Minibinder swaps against a Pseudofrankia PPE family protein

A histidine sits amid the helical site on this target, a PPE family domain-containing protein from Pseudofrankia, with hydrophobic side chains beside it and charged ones farther out. All structures and binding effects described here were computed with a model, and none was measured.

Target sequence: MSTVSSLPYLGTTANGSSSRQWSQQPGALFAGLAGPAVPAQDTYRAQAELFLQRIHTWLERVTPSIPQVAQFIPPTVVAVELYRARRTQESLAHASSIAMSLQQVIAMNPALPPL

Starting minibinder, 84 residues: SKRERVKERMKRILKILGLPVPDDIEEMAEAIRKEAEKRGLSPALALKNARFLFLIARGASSSELEEMLEEIEKALDKAIKAAQ

In silico complex, binder last:
Amino acid sequence: MSTVSSLPYLGTTANGSSSRQWSQQPGALFAGLAGPAVPAQDTYRAQAELFLQRIHTWLERVTPSIPQVAQFIPPTVVAVELYRARRTQESLAHASSIAMSLQQVIAMNPALPPL
Amino acid sequence: SKRERVKERMKRILKILGLPVPDDIEEMAEAIRKEAEKRGLSPALALKNARFLFLIARGASSSELEEMLEEIEKALDKAIKAAQ
Repeated sequence: MSTVSSLPYLGTTANGSSSRQWSQQPGALFAGLAGPAVPAQDTYRAQAELFLQRIHTWLERVTPSIPQVAQFIPPTVVAVELYRARRTQESLAHASSIAMSLQQVIAMNPALPPL
Repeated sequence: SKRERVKERMKRILKILGLPVPDDIEEMAEAIRKEAEKRGLSPALALKNARFLFLIARGASSSELEEMLEEIEKALDKAIKAAQ
């Protein structure tokens, strides 16, 4: 009985059960979260963990050489605090935003390691 | 046990900072983070403290936590000497 309807991203919203579109954070997760029919808490937590682990590793590796990336440390601390508070969806949104910013830094400096 | 070594190492860090020693490891880590922030210690220390708290929340092994605490002690010692 999974959802067969695929694209009511209509914002049309007729307000029926469409509030689901808002909950899927369309911008931050444009990867098409069509996999599980209902995102489970474990899914948000696992994604936040993956992003945070990569962000931590990257920042520790790069900050000694390019101190300007230290500006991303306070937002990373915030994302960790949200993760610790079990606000995993918010933590993921913050971590995704940080990751997008770091990807832009890497695009402008191709010698940097990938995220 | 390695869990006891983690706690003993955190107690040493708290003593270096002149802070009371809570019983709970998460409270210990939070106290270290807050004090380092208050003193304006280096961004590298802030990142390591955040990673330590992240590892605790993720359920990391005592070995991982001990490795992170060694890095934190080293970073803290460097930051305190630089602030003197």

Binder helix 3 lay across that histidine, H56, reaching target E60 at one end and Y83 at the other. Binder helix 2 formed salt bridges with target E81 and R84. Each step made a swap in the parent, meaning the best binder design so far.

Step 1, K81→R in helix 4, was predicted to be harmless. Neither the lysine nor the arginine held a steady contact with the target, and the swap was not kept.

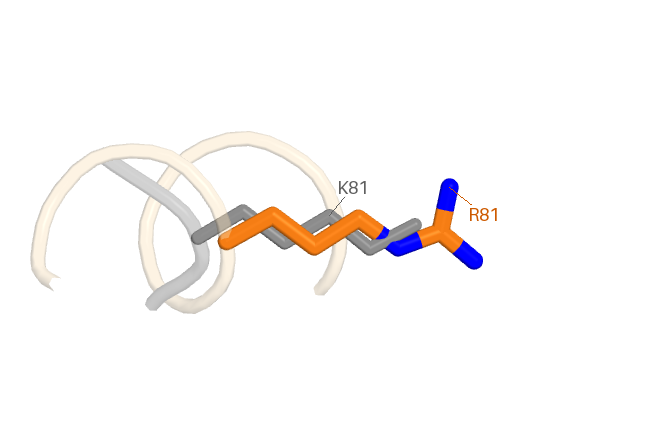
K81→R, with the old side chain gray and the new one orange; target residues, blue in close-ups, are too distant to be drawn here. In every panel, a dashed line is a polar contact in that particular model; some don't hold up in repeat predictions, and the text doesn't count them.

Step 2, R51→T in helix 3, underperformed badly in silico and was dropped. The arginine had rested against target H56, hydrogen-bonded to T57 and formed a salt bridge with E60. The variant could not be placed reliably on the target, probably because threonine lacks both the reach and the charge for that role.

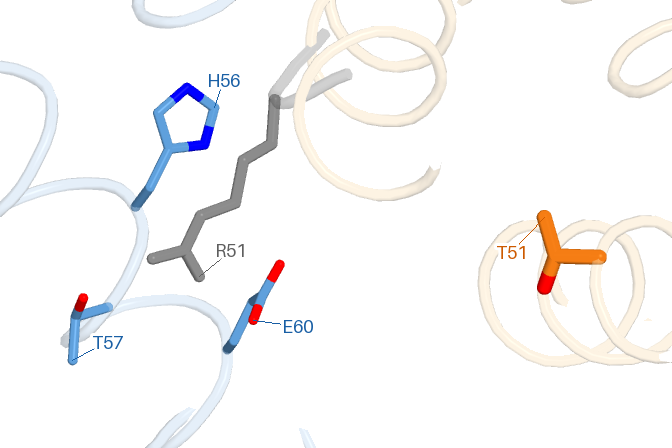
R51→T laid onto the parent's pose, with target H56, T57 and E60.

Step 3, K48→F in helix 3, was predicted to be harmful and was discarded. Lysine had only grazed target E60, whereas phenylalanine pressed against it, as binder R51 now did too. A nonpolar ring may be a poor neighbour for that carboxylate.

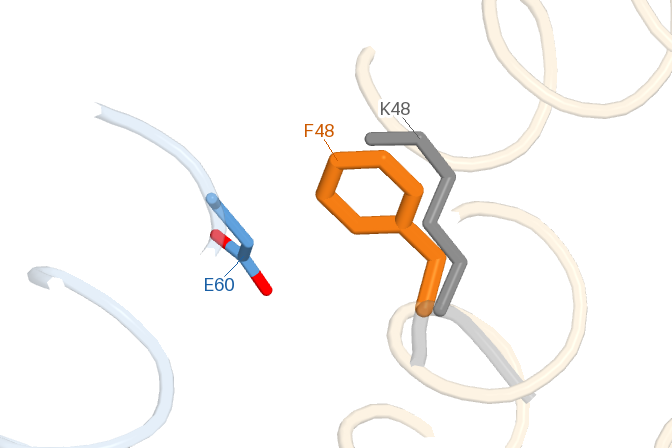
K48→F beside target E60.

In step 4, R58→K in helix 3 performed like the parent in silico. Lysine still lay against target E49 and traded a hydrogen bond to Q53 for contact with Y83, apparently an even exchange. The parent stayed.

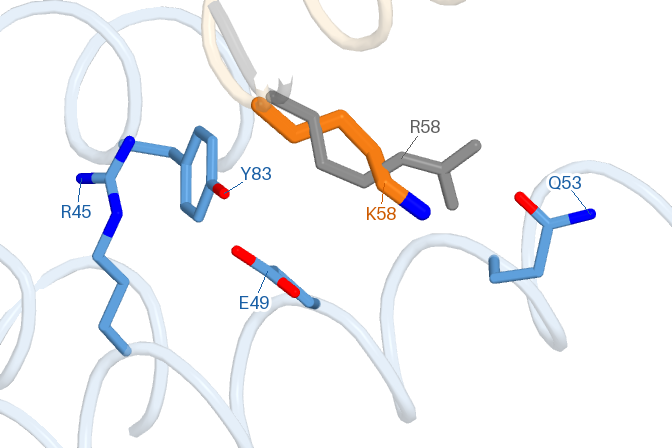
R58→K with target R45, E49, Q53 and Y83.

Step 5, A46→K in helix 3, left predicted binding about the same and was not adopted. Alanine had brushed target I73 and V77, and lysine brushed only I73, suggesting an edge position with room for a long side chain.

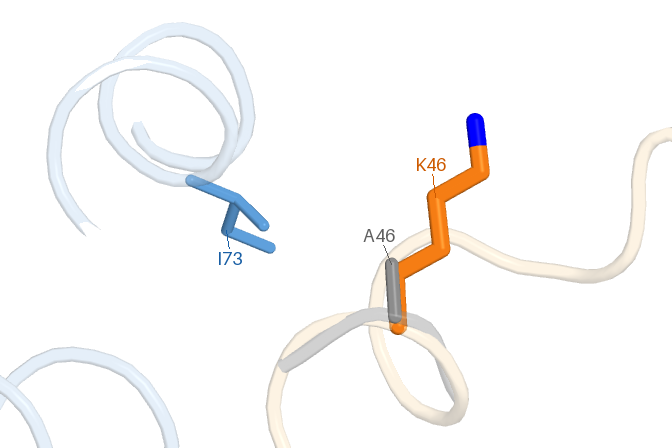
A46→K near target I73.

With R51→L in step 6, the design was expected to be a far weaker binder, and it was dropped. No dependable pose replaced the arginine's contacts with target H56, T57 and E60. Leucine offers hydrophobic bulk but no charge or side-chain hydrogen bond, so this result, like threonine's, suggested a need for a long, positive group.

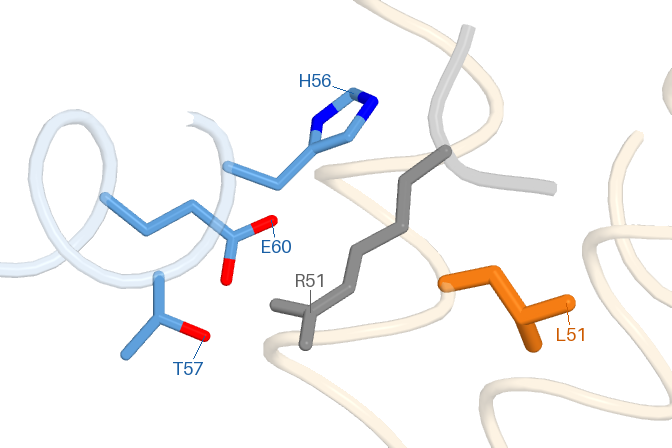
R51→L laid onto the parent's pose, with target H56, T57 and E60.

Step 7, L47→G in helix 3, was predicted to be harmless. Leucine had nestled among target H56, L59, E60 and I73, while glycine scarcely reached H56 and I73. Binder F54 gained contact with target Q53, but the contacts did not really explain why so much packing could be spared. Leucine stayed.

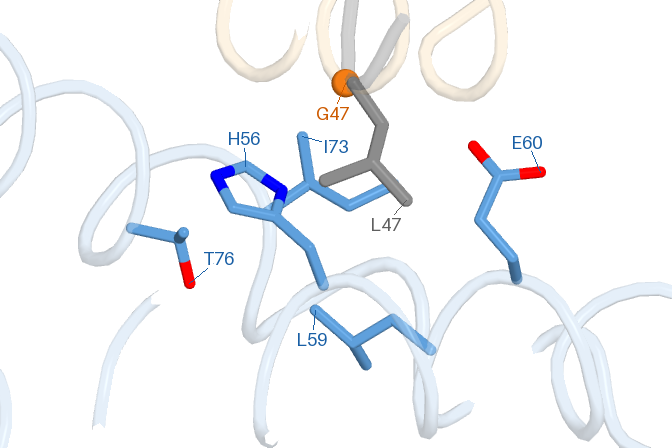
L47→G with target H56, L59, E60, I73 and T76.

In step 8, E26→H in helix 2 underperformed in silico and was set aside. Glutamate had formed a salt bridge with target R84, which the histidine hardly touched. In this pose, a charge pair seemed to be lost with nothing to replace it.

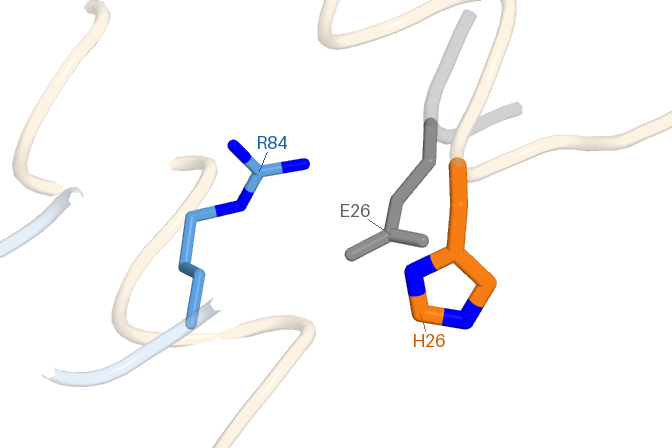
E26→H beside target R84.

Step 9, K48→R, was predicted to be very harmful and was rejected. Both residues only skimmed target E60, but the binder shifted and its R33 lost the salt bridge to target E81. The bulkier arginine head may have disturbed the fit despite keeping the charge.

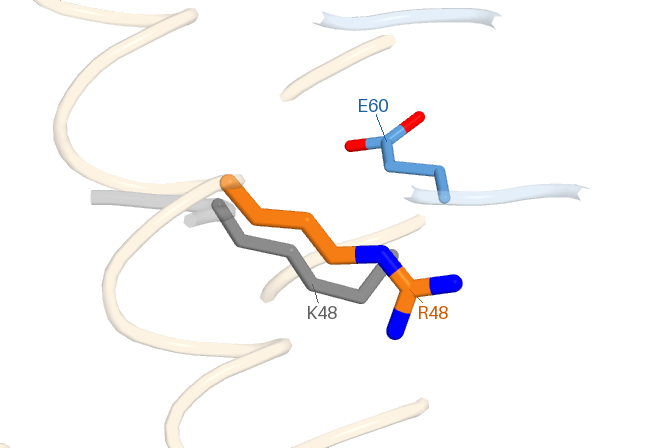
K48→R beside target E60.

Step 10, L47→I, outperformed the parent in silico and became the new parent. Isoleucine met the same target residues: H56, L59, E60 and I73. Elsewhere, binder F54 gained packing against target H56, and binder E26 against target R84, although binder A50 eased off target V77 and binder E30 neared the like-charged target E81. Branching closer to the backbone may have seated the helix a little differently.

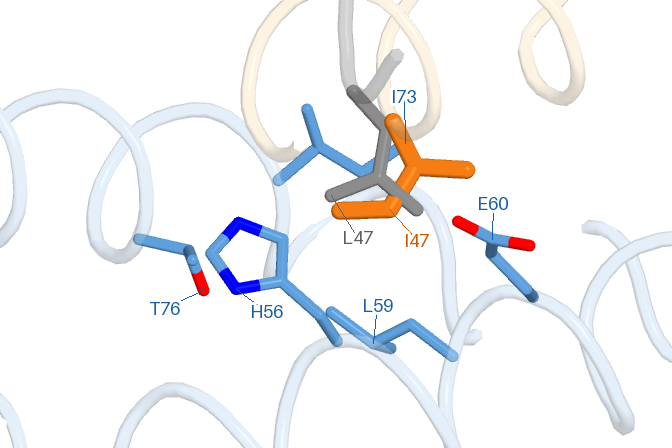
L47→I with target H56, L59, E60, I73 and T76.

Step 11, E30→D in helix 2, was expected to give a weaker binder and was not kept. Both acids formed a salt bridge with target R84 and sat near E81. The contacts did not explain the loss, though the shorter aspartate may have paired less comfortably.

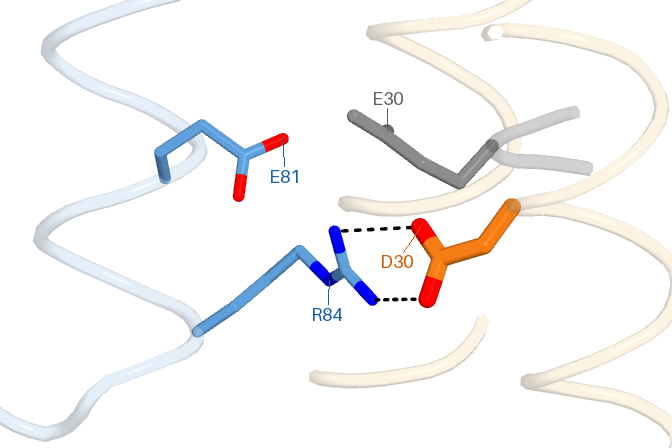
E30→D with target E81 and R84.

Step 12 tried R58→K on the I47 parent and was predicted to be neutral. Lysine gave up the hydrogen bond to target Q53 while adding contact with Y83 and a salt bridge to E49. These changes seemed to balance, and arginine remained.

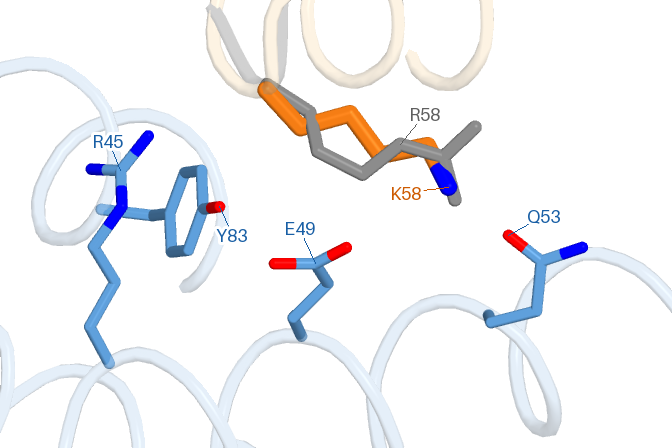
R58→K with target R45, E49, Q53 and Y83.

In step 13, K48→R on this parent underperformed by a wide margin in silico and was rejected. Here lysine formed a salt bridge with target E60, while arginine merely leaned against it. Together with phenylalanine, this suggested that broad, flat side chains fit poorly at the position.

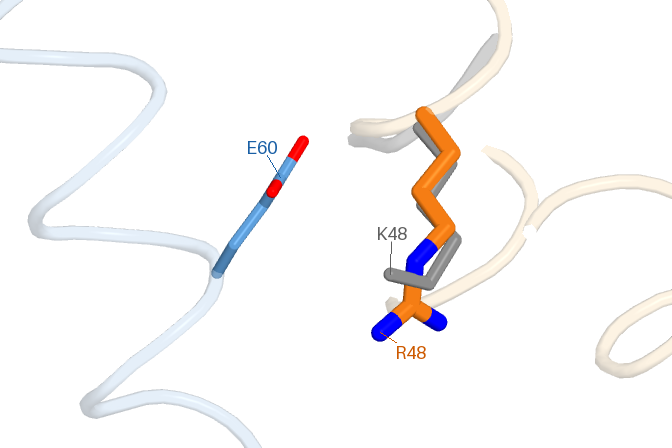
K48→R next to target E60.

Step 14, E26→H on the I47 parent, was predicted to be very helpful and was carried forward. Histidine kept the packing against target R84 and replaced the salt bridge with hydrogen bonds to both E81 and R84, plausible for a ring that can donate and accept. Binder R33 settled against target V77, and binder R58 gained a salt bridge to target E49. Binder E30 lost its bridge to target R84, and binder P43 and F54 lost packing against target A70 and Y83, respectively. The parent in step 8 differed only at position 47, so isoleucine probably positioned the binder where histidine could reach both partners.

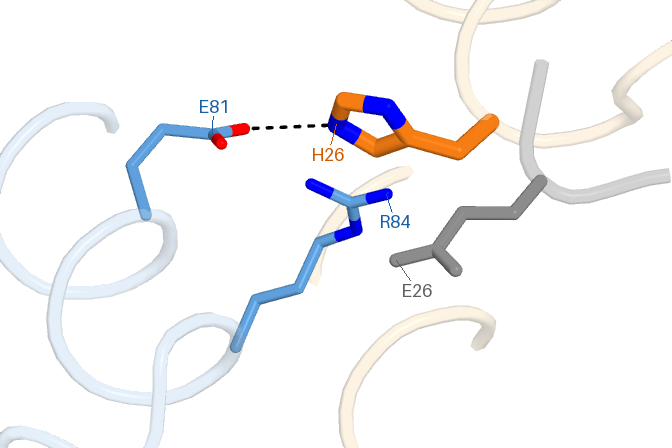
E26→H with target E81 and R84.

Step 15, A50→S in helix 3, matched the parent in silico and was not adopted. Alanine had lightly touched target H56, I73 and V77, and serine hydrogen-bonded to H56. Nearby binder residues gained contact with target T63, A70 and I73, while binder R58 lost target Y83. The cost of taking a hydroxyl out of water may have offset the new bond.

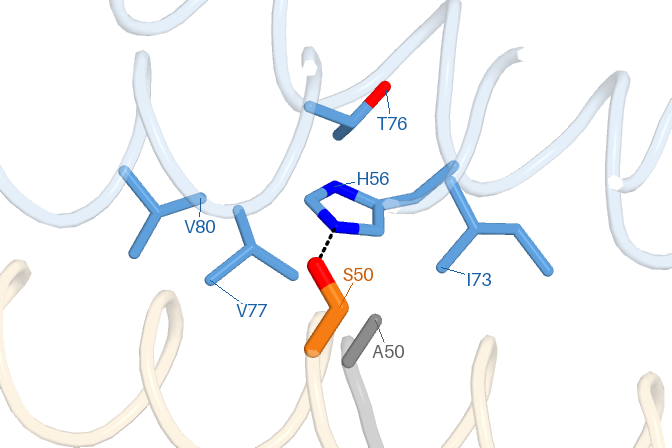
A50→S with target H56, I73, T76, V77 and V80.

Step 16, R58→K on the parent carrying H26 and I47, was predicted to be harmless. Lysine preserved the packing against target E49 and Y83 and the salt bridge to E49. An added hydrogen bond to target Q53 brought no evident benefit, and the parent stood.

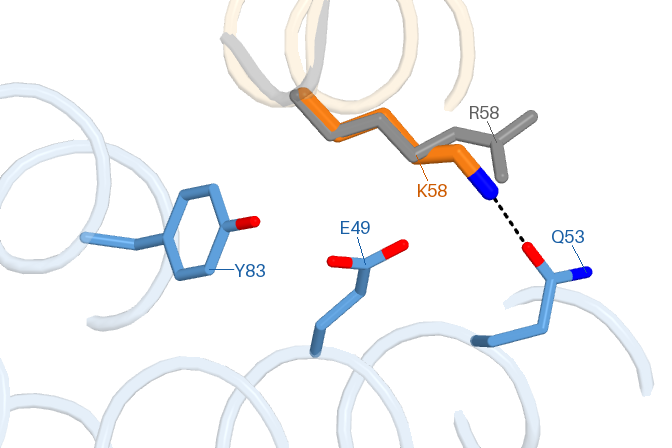
R58→K with target E49, Q53 and Y83.

The best design carried E26→H + L47→I and was expected to be a far stronger binder than the starting one, with a confidently modelled interface.

Final sequence: SKRERVKERMKRILKILGLPVPDDIHEMAEAIRKEAEKRGLSPALAIKNARFLFLIARGASSSELEEMLEEIEKALDKAIKAAQ

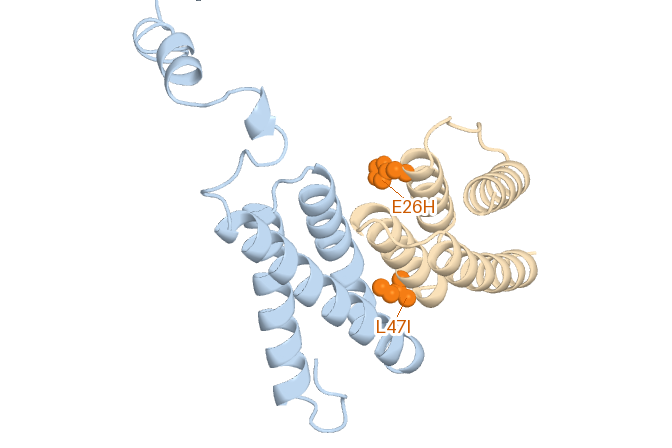
The final complex, with the target pale blue, the binder pale orange and the side chains from E26→H + L47→I as orange spheres.

The predictions favored a binder helix laid across target H56, with R51 and K48 presenting positive charge to target E60. Isoleucine did best at binder position 47, against target L59, E60 and I73, although glycine was tolerated. With that isoleucine in place, the predictions favored histidine at 26 to link target E81 and R84. Either arginine or lysine served at 58, opposite target E49. Binder F54 covered the patch around target L52 and V80, and binder A57 fitted against target Y83 and R84, but neither was varied. The swaps tried at binder positions 46, 50 and 81 made little difference. By the same predictions, the choices to avoid were threonine or leucine at 51, phenylalanine or arginine at 48, aspartate at 30, and histidine at 26 while leucine remained at 47.